Designing a minibinder for a Pop8-like protein

How can a small helical protein grip a surface that mixes greasy side chains, charged groups and exposed backbone? Covering nonpolar atoms is generally favorable, but polar atoms taken out of water need new partners. That is the problem posed by this site of helices, strands and loops on the Ribonucleases P/MRP subunit Pop8-like domain-containing protein from Apatococcus.

Target sequence, possibly one domain of the protein: MNDAEAKELPGRPKGTPRCLSSSQTTLQLAVLFEGRERTLRQQALAKLLQASLKQLYGVIGGAVAFDILSYDEMSASARIQVNSRDELKLKTAAAVVSSHQGTPCLIQVRPTLPLS

Starting binder, 76 residues: SEEREEAIEKLEEKAEELKDENPVLAALLVAIVKHVKVFKSEEKRKEAIEQLKEEVLELGGDMEEVREAIKKVIEN

Modelled complex:
Amino acid sequence: MNDAEAKELPGRPKGTPRCLSSSQTTLQLAVLFEGRERTLRQQALAKLLQASLKQLYGVIGGAVAFDILSYDEMSASARIQVNSRDELKLKTAAAVVSSHQGTPCLIQVRPTLPLS
Amino acid sequence: SEEREEAIEKLEEKAEELKDENPVLAALLVAIVKHVKVFKSEEKRKEAIEQLKEEVLELGGDMEEVREAIKKVIEN
């Protein structure tokens, strides 16, 4: 029996919606600038991530929904919530950023566990 | 160092090879090169590159030549 057509059907859980309710992840991002420190506003971080997602995955694949839960301008740190299935896309989009408005920067994605 | 520059060239060549069949992996390799070139701080370079290396490995870029080139960039 071939179930290839079943794979194309929506993978919606039936009966118990447990995977949707537990599929959110929170990432911690920190933006670092080289020798000349620049501030980055929350909206600019969001646009930077959105542009990177679009560049990497196209208009459709890069349309990842994420929510910046908090942003601390002093430490250039953000807590961002995203569906777990899109976590890798967002981490990759952040990791490939190398500049903002001509100024070198990087975006560190911190794990939920402390970095050793 | 010349070992680092050779490793950079290998990463750039591999990124060009992968550009059509795995553009996300190719972009990660280019990002490693960019971070090496733009950051003077060895500590920040190393942190950025270790993060990028983990992403490369998750996307199926665990090829001997890529892994060795990234290691040389980190260590040199």

All structures and outcomes are computed rather than measured, with each effect judged by comparing predicted interfaces. Every candidate is made from the template, the best design so far, and compared with it.

1. Q: Binder L28, in helix 2, rests on target T92 and V96, while loop residue S41 grazes target E34. What follows from L to V at position 28 with S to H at position 41? A: The candidate ranks higher and becomes the template. Both new residues make only faint contact, but binder K44 and E58 now reach target L32 and L88, respectively. A smaller residue 28 may let the helices settle, though neither replacement is tested alone.

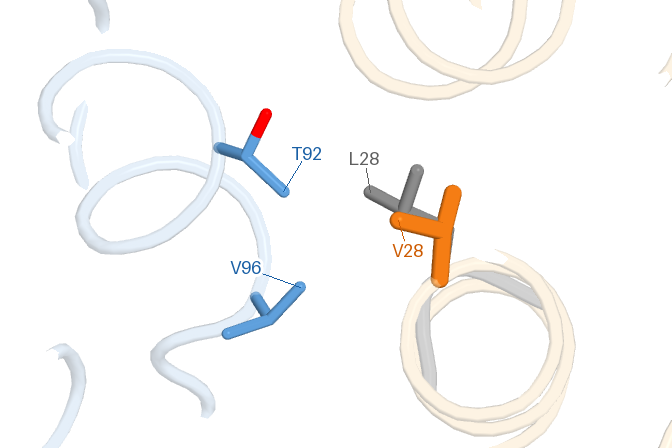
L to V at position 28 near target T92 and V96, with the old side chain gray, the new orange and the target blue. Throughout, dashed lines are the polar contacts of just the one model drawn; the discussion ignores those that don't recur across predictions.

2. Q: In helix 3, binder L52 covers target A95 and V96, and binder E55 meets target K91 and hydrogen-bonds to T92. What about L to D at position 52 with E to D at position 55? A: Predicted binding is greatly reduced. Both aspartates scarcely reach the target, and the contacts just gained disappear. Charge beside a nonpolar patch and shortened reach could both contribute.

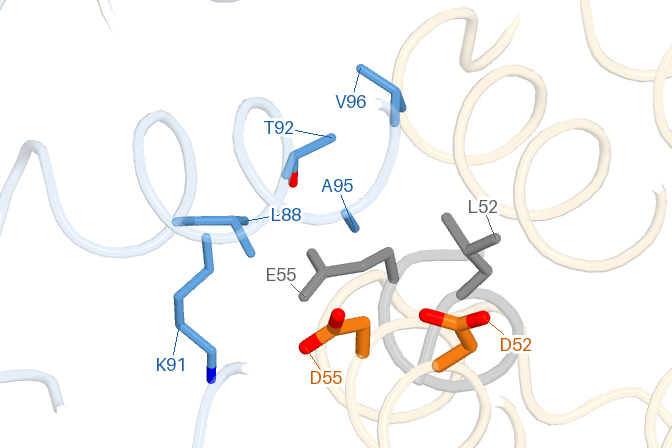
L to D at position 52 and E to D at position 55, near target K91, T92, A95 and V96.

3. Q: Binder H41 brushes target E34. Does H to D at position 41 matter? A: The ranking is about the same, so the template stays. Aspartate also makes little contact, which may explain the tolerance.

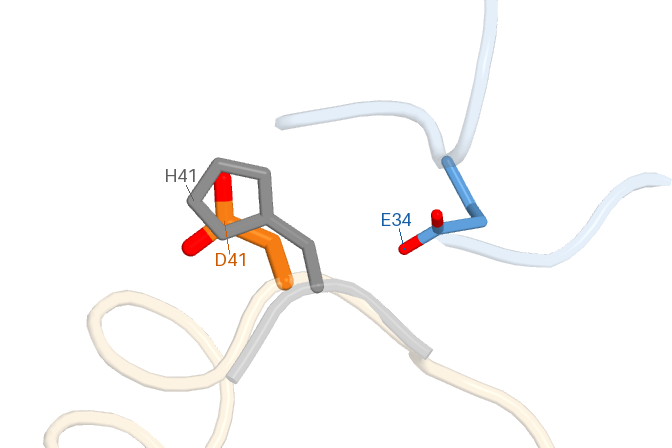
H to D at position 41, beside target E34.

4. Q: Binder V28 skims target T92 and V96, and binder L52 lies against target A95 and V96. How does V to T at position 28 fare with L to Q at position 52? A: The pair is expected to hurt. The glutamine hydrogen-bonds to the backbone of target A95, but this probably cannot repay the loss of nonpolar character at one or both positions.

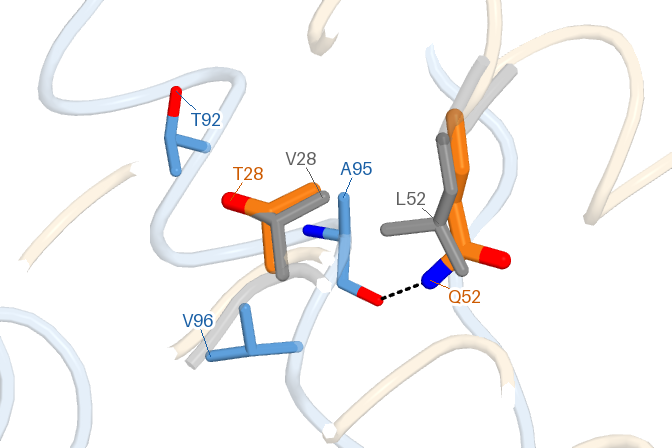
V to T at position 28 and L to Q at position 52, near target T92, A95 and V96.

5. Q: Binder E47 hydrogen-bonds to target Q108 and forms a salt bridge with R110. What does E to D at position 47 do? A: Predicted binding is essentially unchanged, and the template stands. Both interactions vanish, suggesting that they add little, perhaps because water competes for them.

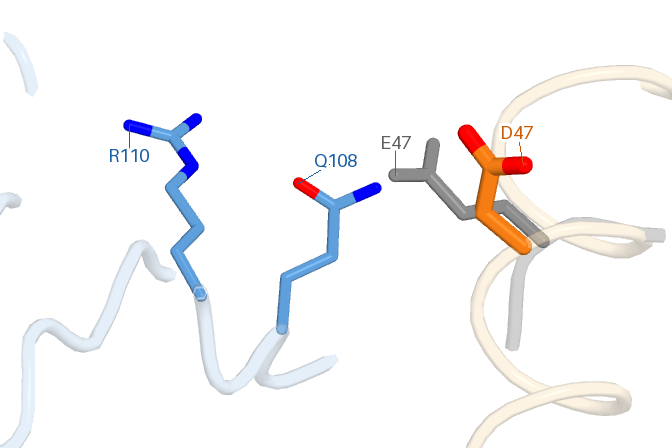
E to D at position 47, near target Q108 and R110.

6. Q: Binder K34, in helix 2, leans on target S98. What comes of K to R at position 34? A: The candidate ranks about level and is not kept. Arginine preserves both the contact and the positive charge.

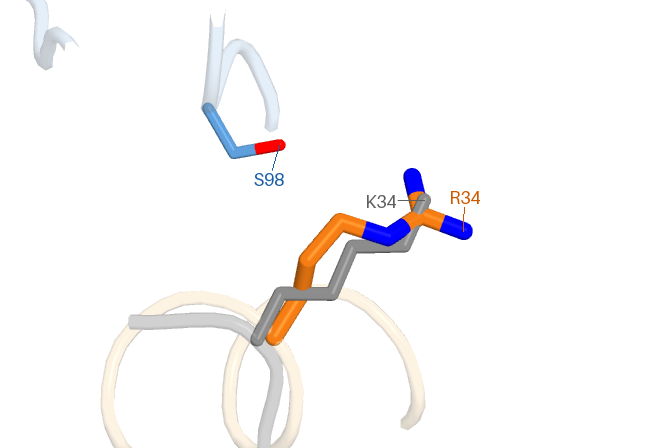
K to R at position 34, beside target S98.

7. Q: Binder A31, in helix 2, sits against target V96. What happens with A to F at position 31? A: This is predicted to destabilize the complex severely. No reliable bound arrangement emerges, so the new contacts are unknown. The ring probably cannot fit where a methyl group did.

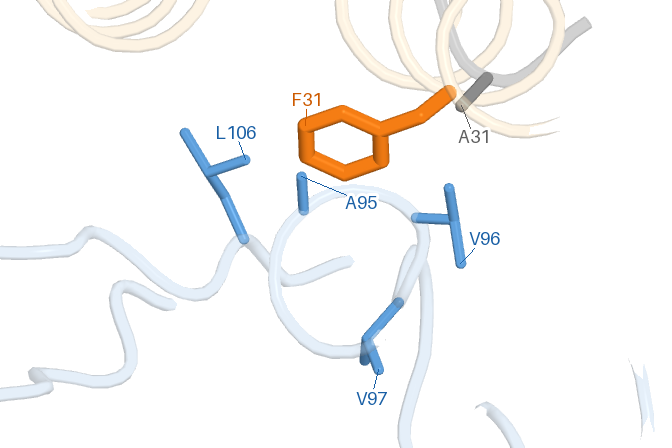
A to F at position 31, near target A95, V96, V97 and L106.

8. Q: Binder K34 still contacts target S98. What comes of K to E at position 34? A: Predicted binding is improved, and this becomes the template. The glutamate hardly touches S98, but binder H35 gains a hydrogen bond to the backbone of target V97. Since arginine made no difference, removing or reversing the positive charge may be what helps.

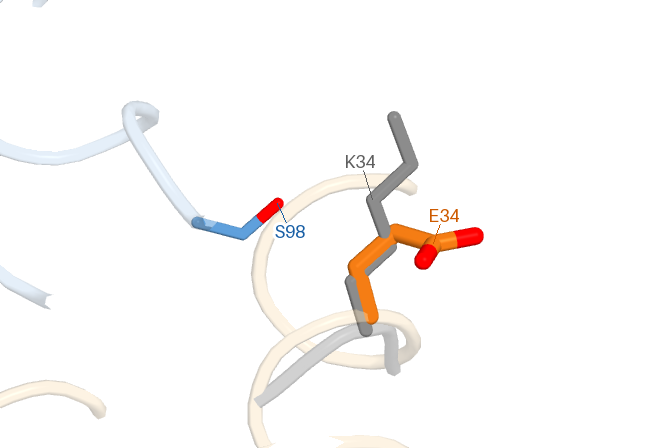
K to E at position 34, beside target S98.

9. Q: Binder E58 touches target L88 and forms a salt bridge with K91. How does E to L at position 58 compare? A: It ranks about the same, so glutamate stays. Leucine keeps the L88 contact without the salt bridge, suggesting that the charge pair is dispensable.

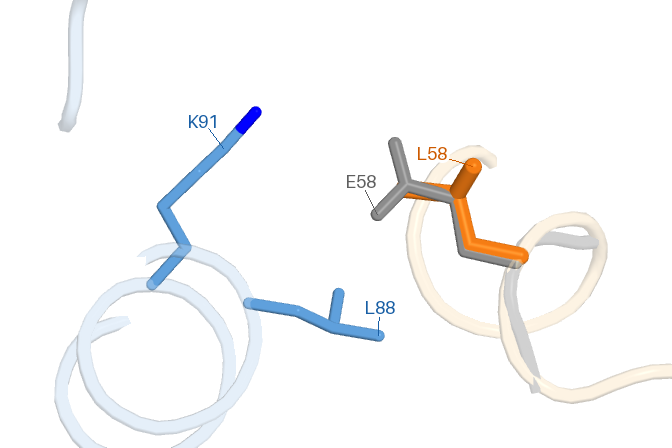
E to L at position 58, near target L88 and K91.

10. Q: Binder V24 meets target Y57, while binder K40 lies against target E34 and hydrogen-bonds to it through its own backbone. What about V to M at position 24 with K to H at position 40? A: The candidate ranks far lower. Histidine keeps the loop contacts and methionine adds target L56, but binder K44 and E55 lose packing against target L32 and T92. The longer methionine may shift the binder, though its role is not isolated.

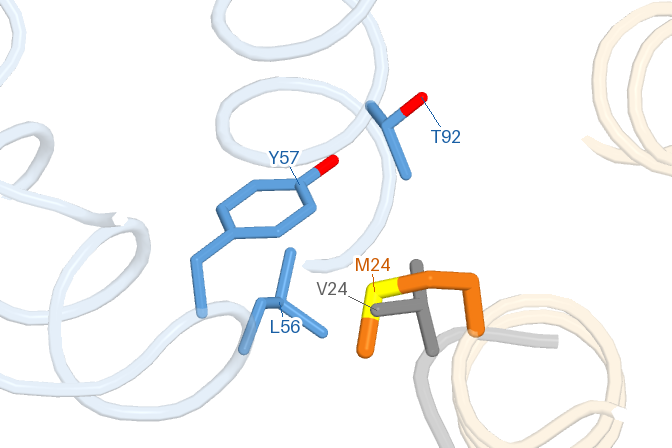
V to M at position 24, near target L56, Y57 and T92.

11. Q: Binder A48 rests on target L106, and binder E58 contacts target L88 and K91. What follows from A to L at position 48 with E to M at position 58? A: Predicted binding is sharply reduced. Methionine retains L88 and leucine adds target A95, but binder Q51 loses its hydrogen bond to the backbone of target I107. Because position 58 tolerated leucine, crowding at 48 is the likelier cause.

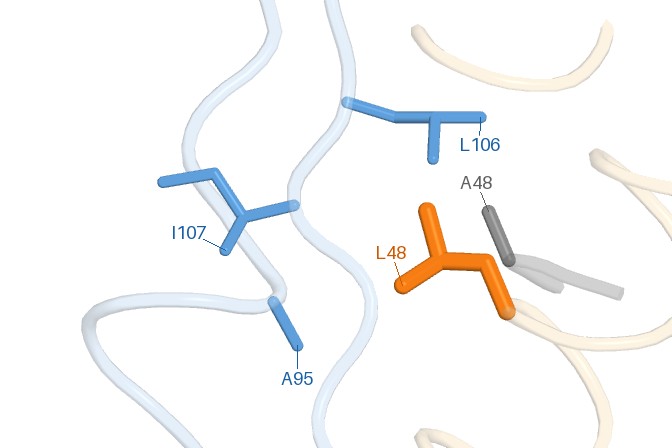
A to L at position 48, near target A95, L106 and I107.

12. Q: Binder H35 contacts target V96 and S98 and hydrogen-bonds to the V97 backbone, while binder R45 grazes target L106. How does H to N at position 35 fare with R to W at position 45? A: The pair is expected to hurt badly. Asparagine makes only faint contact, tryptophan finds no lasting partner, and binder K40 lets go of target E34. Losing the histidine's interactions is a plausible cause, although tryptophan may contribute.

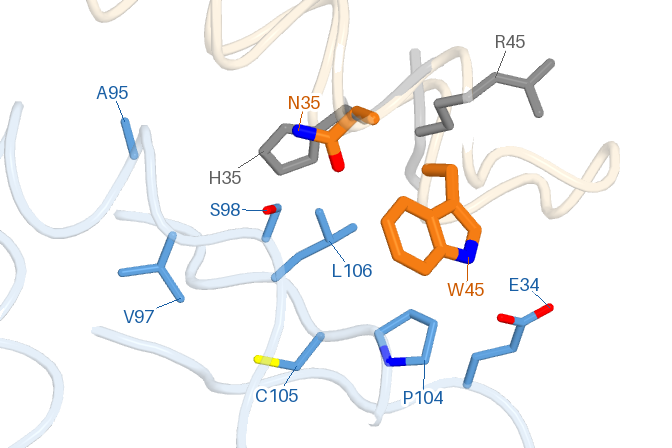
H to N at position 35 and R to W at position 45, near target V97, S98 and L106.

13. Q: Binder K40 engages target E34, and binder E55 lies against target K91 and T92, hydrogen-bonding to the latter. What about K to Q at position 40 with E to D at position 55? A: This candidate ranks much lower. Glutamine preserves the loop contacts, and aspartate keeps T92 but loses K91. Both candidates carrying D55 fare poorly, hinting that length matters here, though neither isolates it.

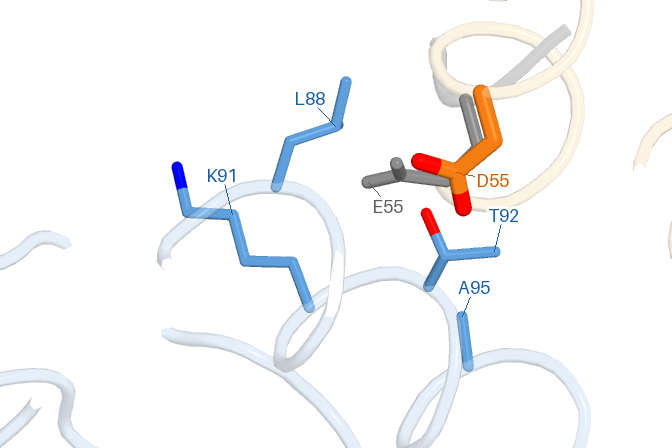
E to D at position 55, near target L88, K91, T92 and A95.

14. Q: Binder V28 lightly touches target T92 and V96. What does V to Y at position 28 do? A: It is predicted to destabilize the complex greatly. Tyrosine presses on target T92 and A95, but binder V24 loses target Y57 and the loop's contacts shift. The ring may wedge the surfaces apart.

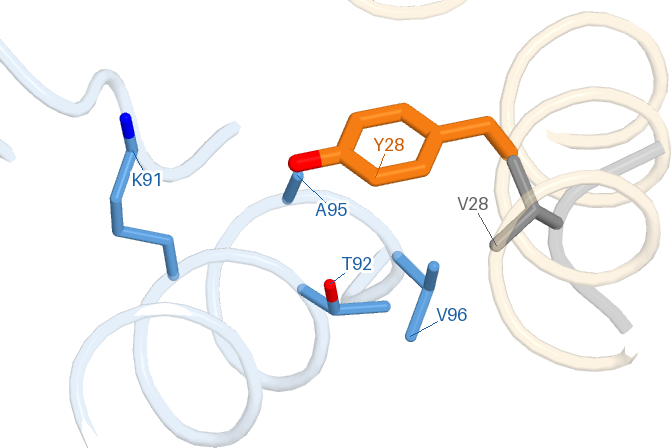
V to Y at position 28, near target K91, T92, A95 and V96.

15. Q: Binder K40 meets target E34 through packing and a backbone hydrogen bond. Does K to S at position 40 matter? A: Predicted binding is about unchanged, and lysine stays. Serine gives up the packing but keeps the bond, so this position probably works mainly through its backbone.

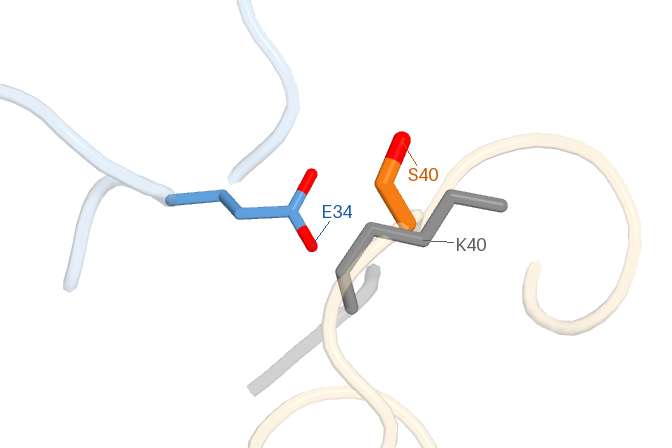
K to S at position 40, beside target E34.

16. Q: Binder K44, early in helix 3, touches target L32. What happens with K to L at position 44? A: The replacement is expected to help and joins the template. Leucine nestles against target L32, E34 and L106, and binder E47 also reaches L106. A branched nonpolar side chain likely suits these strand leucines better than a charged one.

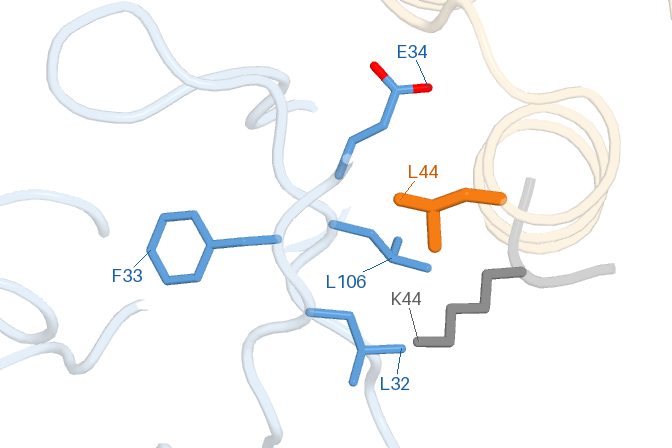
K to L at position 44, near target L32, F33, E34 and L106.

17. Q: Binder V38, in helix 2, sits on target P104. How does V to I at position 38 compare? A: The two rank about equally, and valine stays. Isoleucine makes the same contact, so its extra carbon apparently adds little.

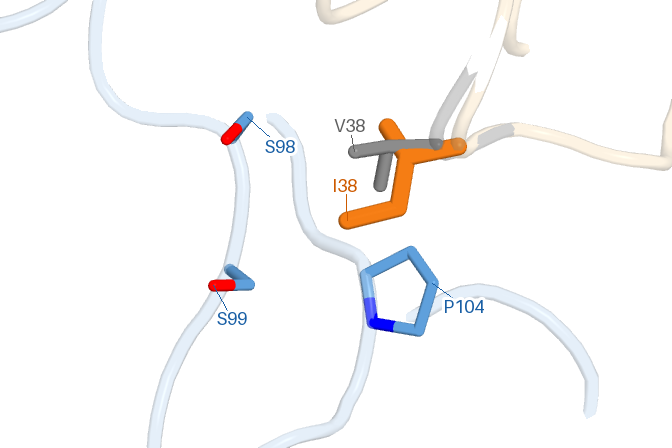
V to I at position 38, near target S98, S99 and P104.

18. Q: Binder L44 contacts target L32, E34 and L106. What does L to P at position 44 do? A: The candidate ranks lower and is dropped. Proline keeps only L32, and binder H41 loses its hold on target E34. Reduced coverage is a likely reason, and proline's rigid backbone may also disturb the nearby loop.

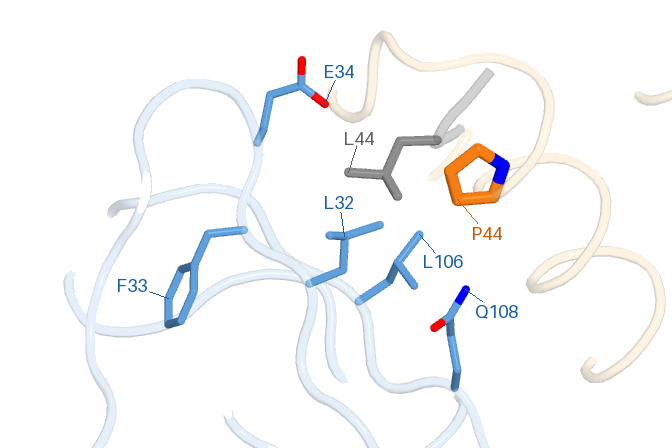
L to P at position 44, near target L32, E34 and L106.

The best design overall is candidate 16, which ranks far higher than the start and has a confidently predicted interface. It carries L to V at position 28, K to E at position 34, S to H at position 41 and K to L at position 44.

Final sequence: SEEREEAIEKLEEKAEELKDENPVLAAVLVAIVEHVKVFKHEELRKEAIEQLKEEVLELGGDMEEVREAIKKVIEN

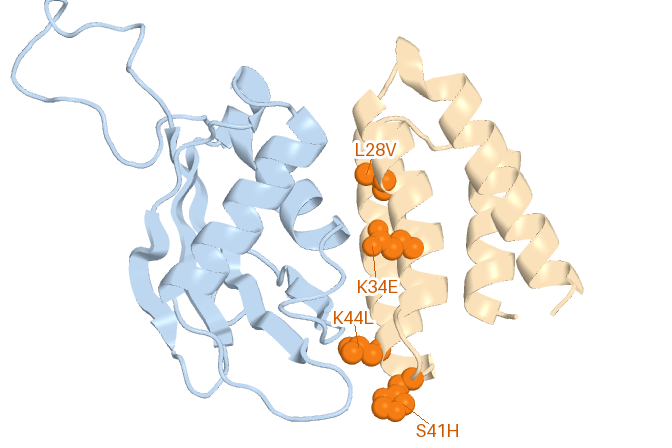
The whole final complex, with the target pale blue, the binder pale orange and side chains that differ from the start as orange spheres.

The predictions favor a binder that covers the target's nonpolar patches without crowding them. That means leucine at binder position 44 against target L32 and L106, leucine at 52 against target A95 and V96, and compact residues nearby: alanine at 31 and, less certainly, alanine at 48 and valine at 24 and 28. Binder F39 covers target P104 through L106, though it is never varied.

The favored polar contacts appear to be binder H35 to the backbone of target V97, and binder E55 to target T92 and K91. Binder Q51, also never varied, bonds to the target's strand backbone. Glutamate is preferred to a positive residue at binder position 34, while 38, 40, 41, 47 and 58 tolerate the single replacements tried. The predictions argue against aromatic rings at 28 or 31 and proline at 44 and, on the evidence of paired replacements, against bulk at 48, polar residues at 52 and a shorter acid at 55.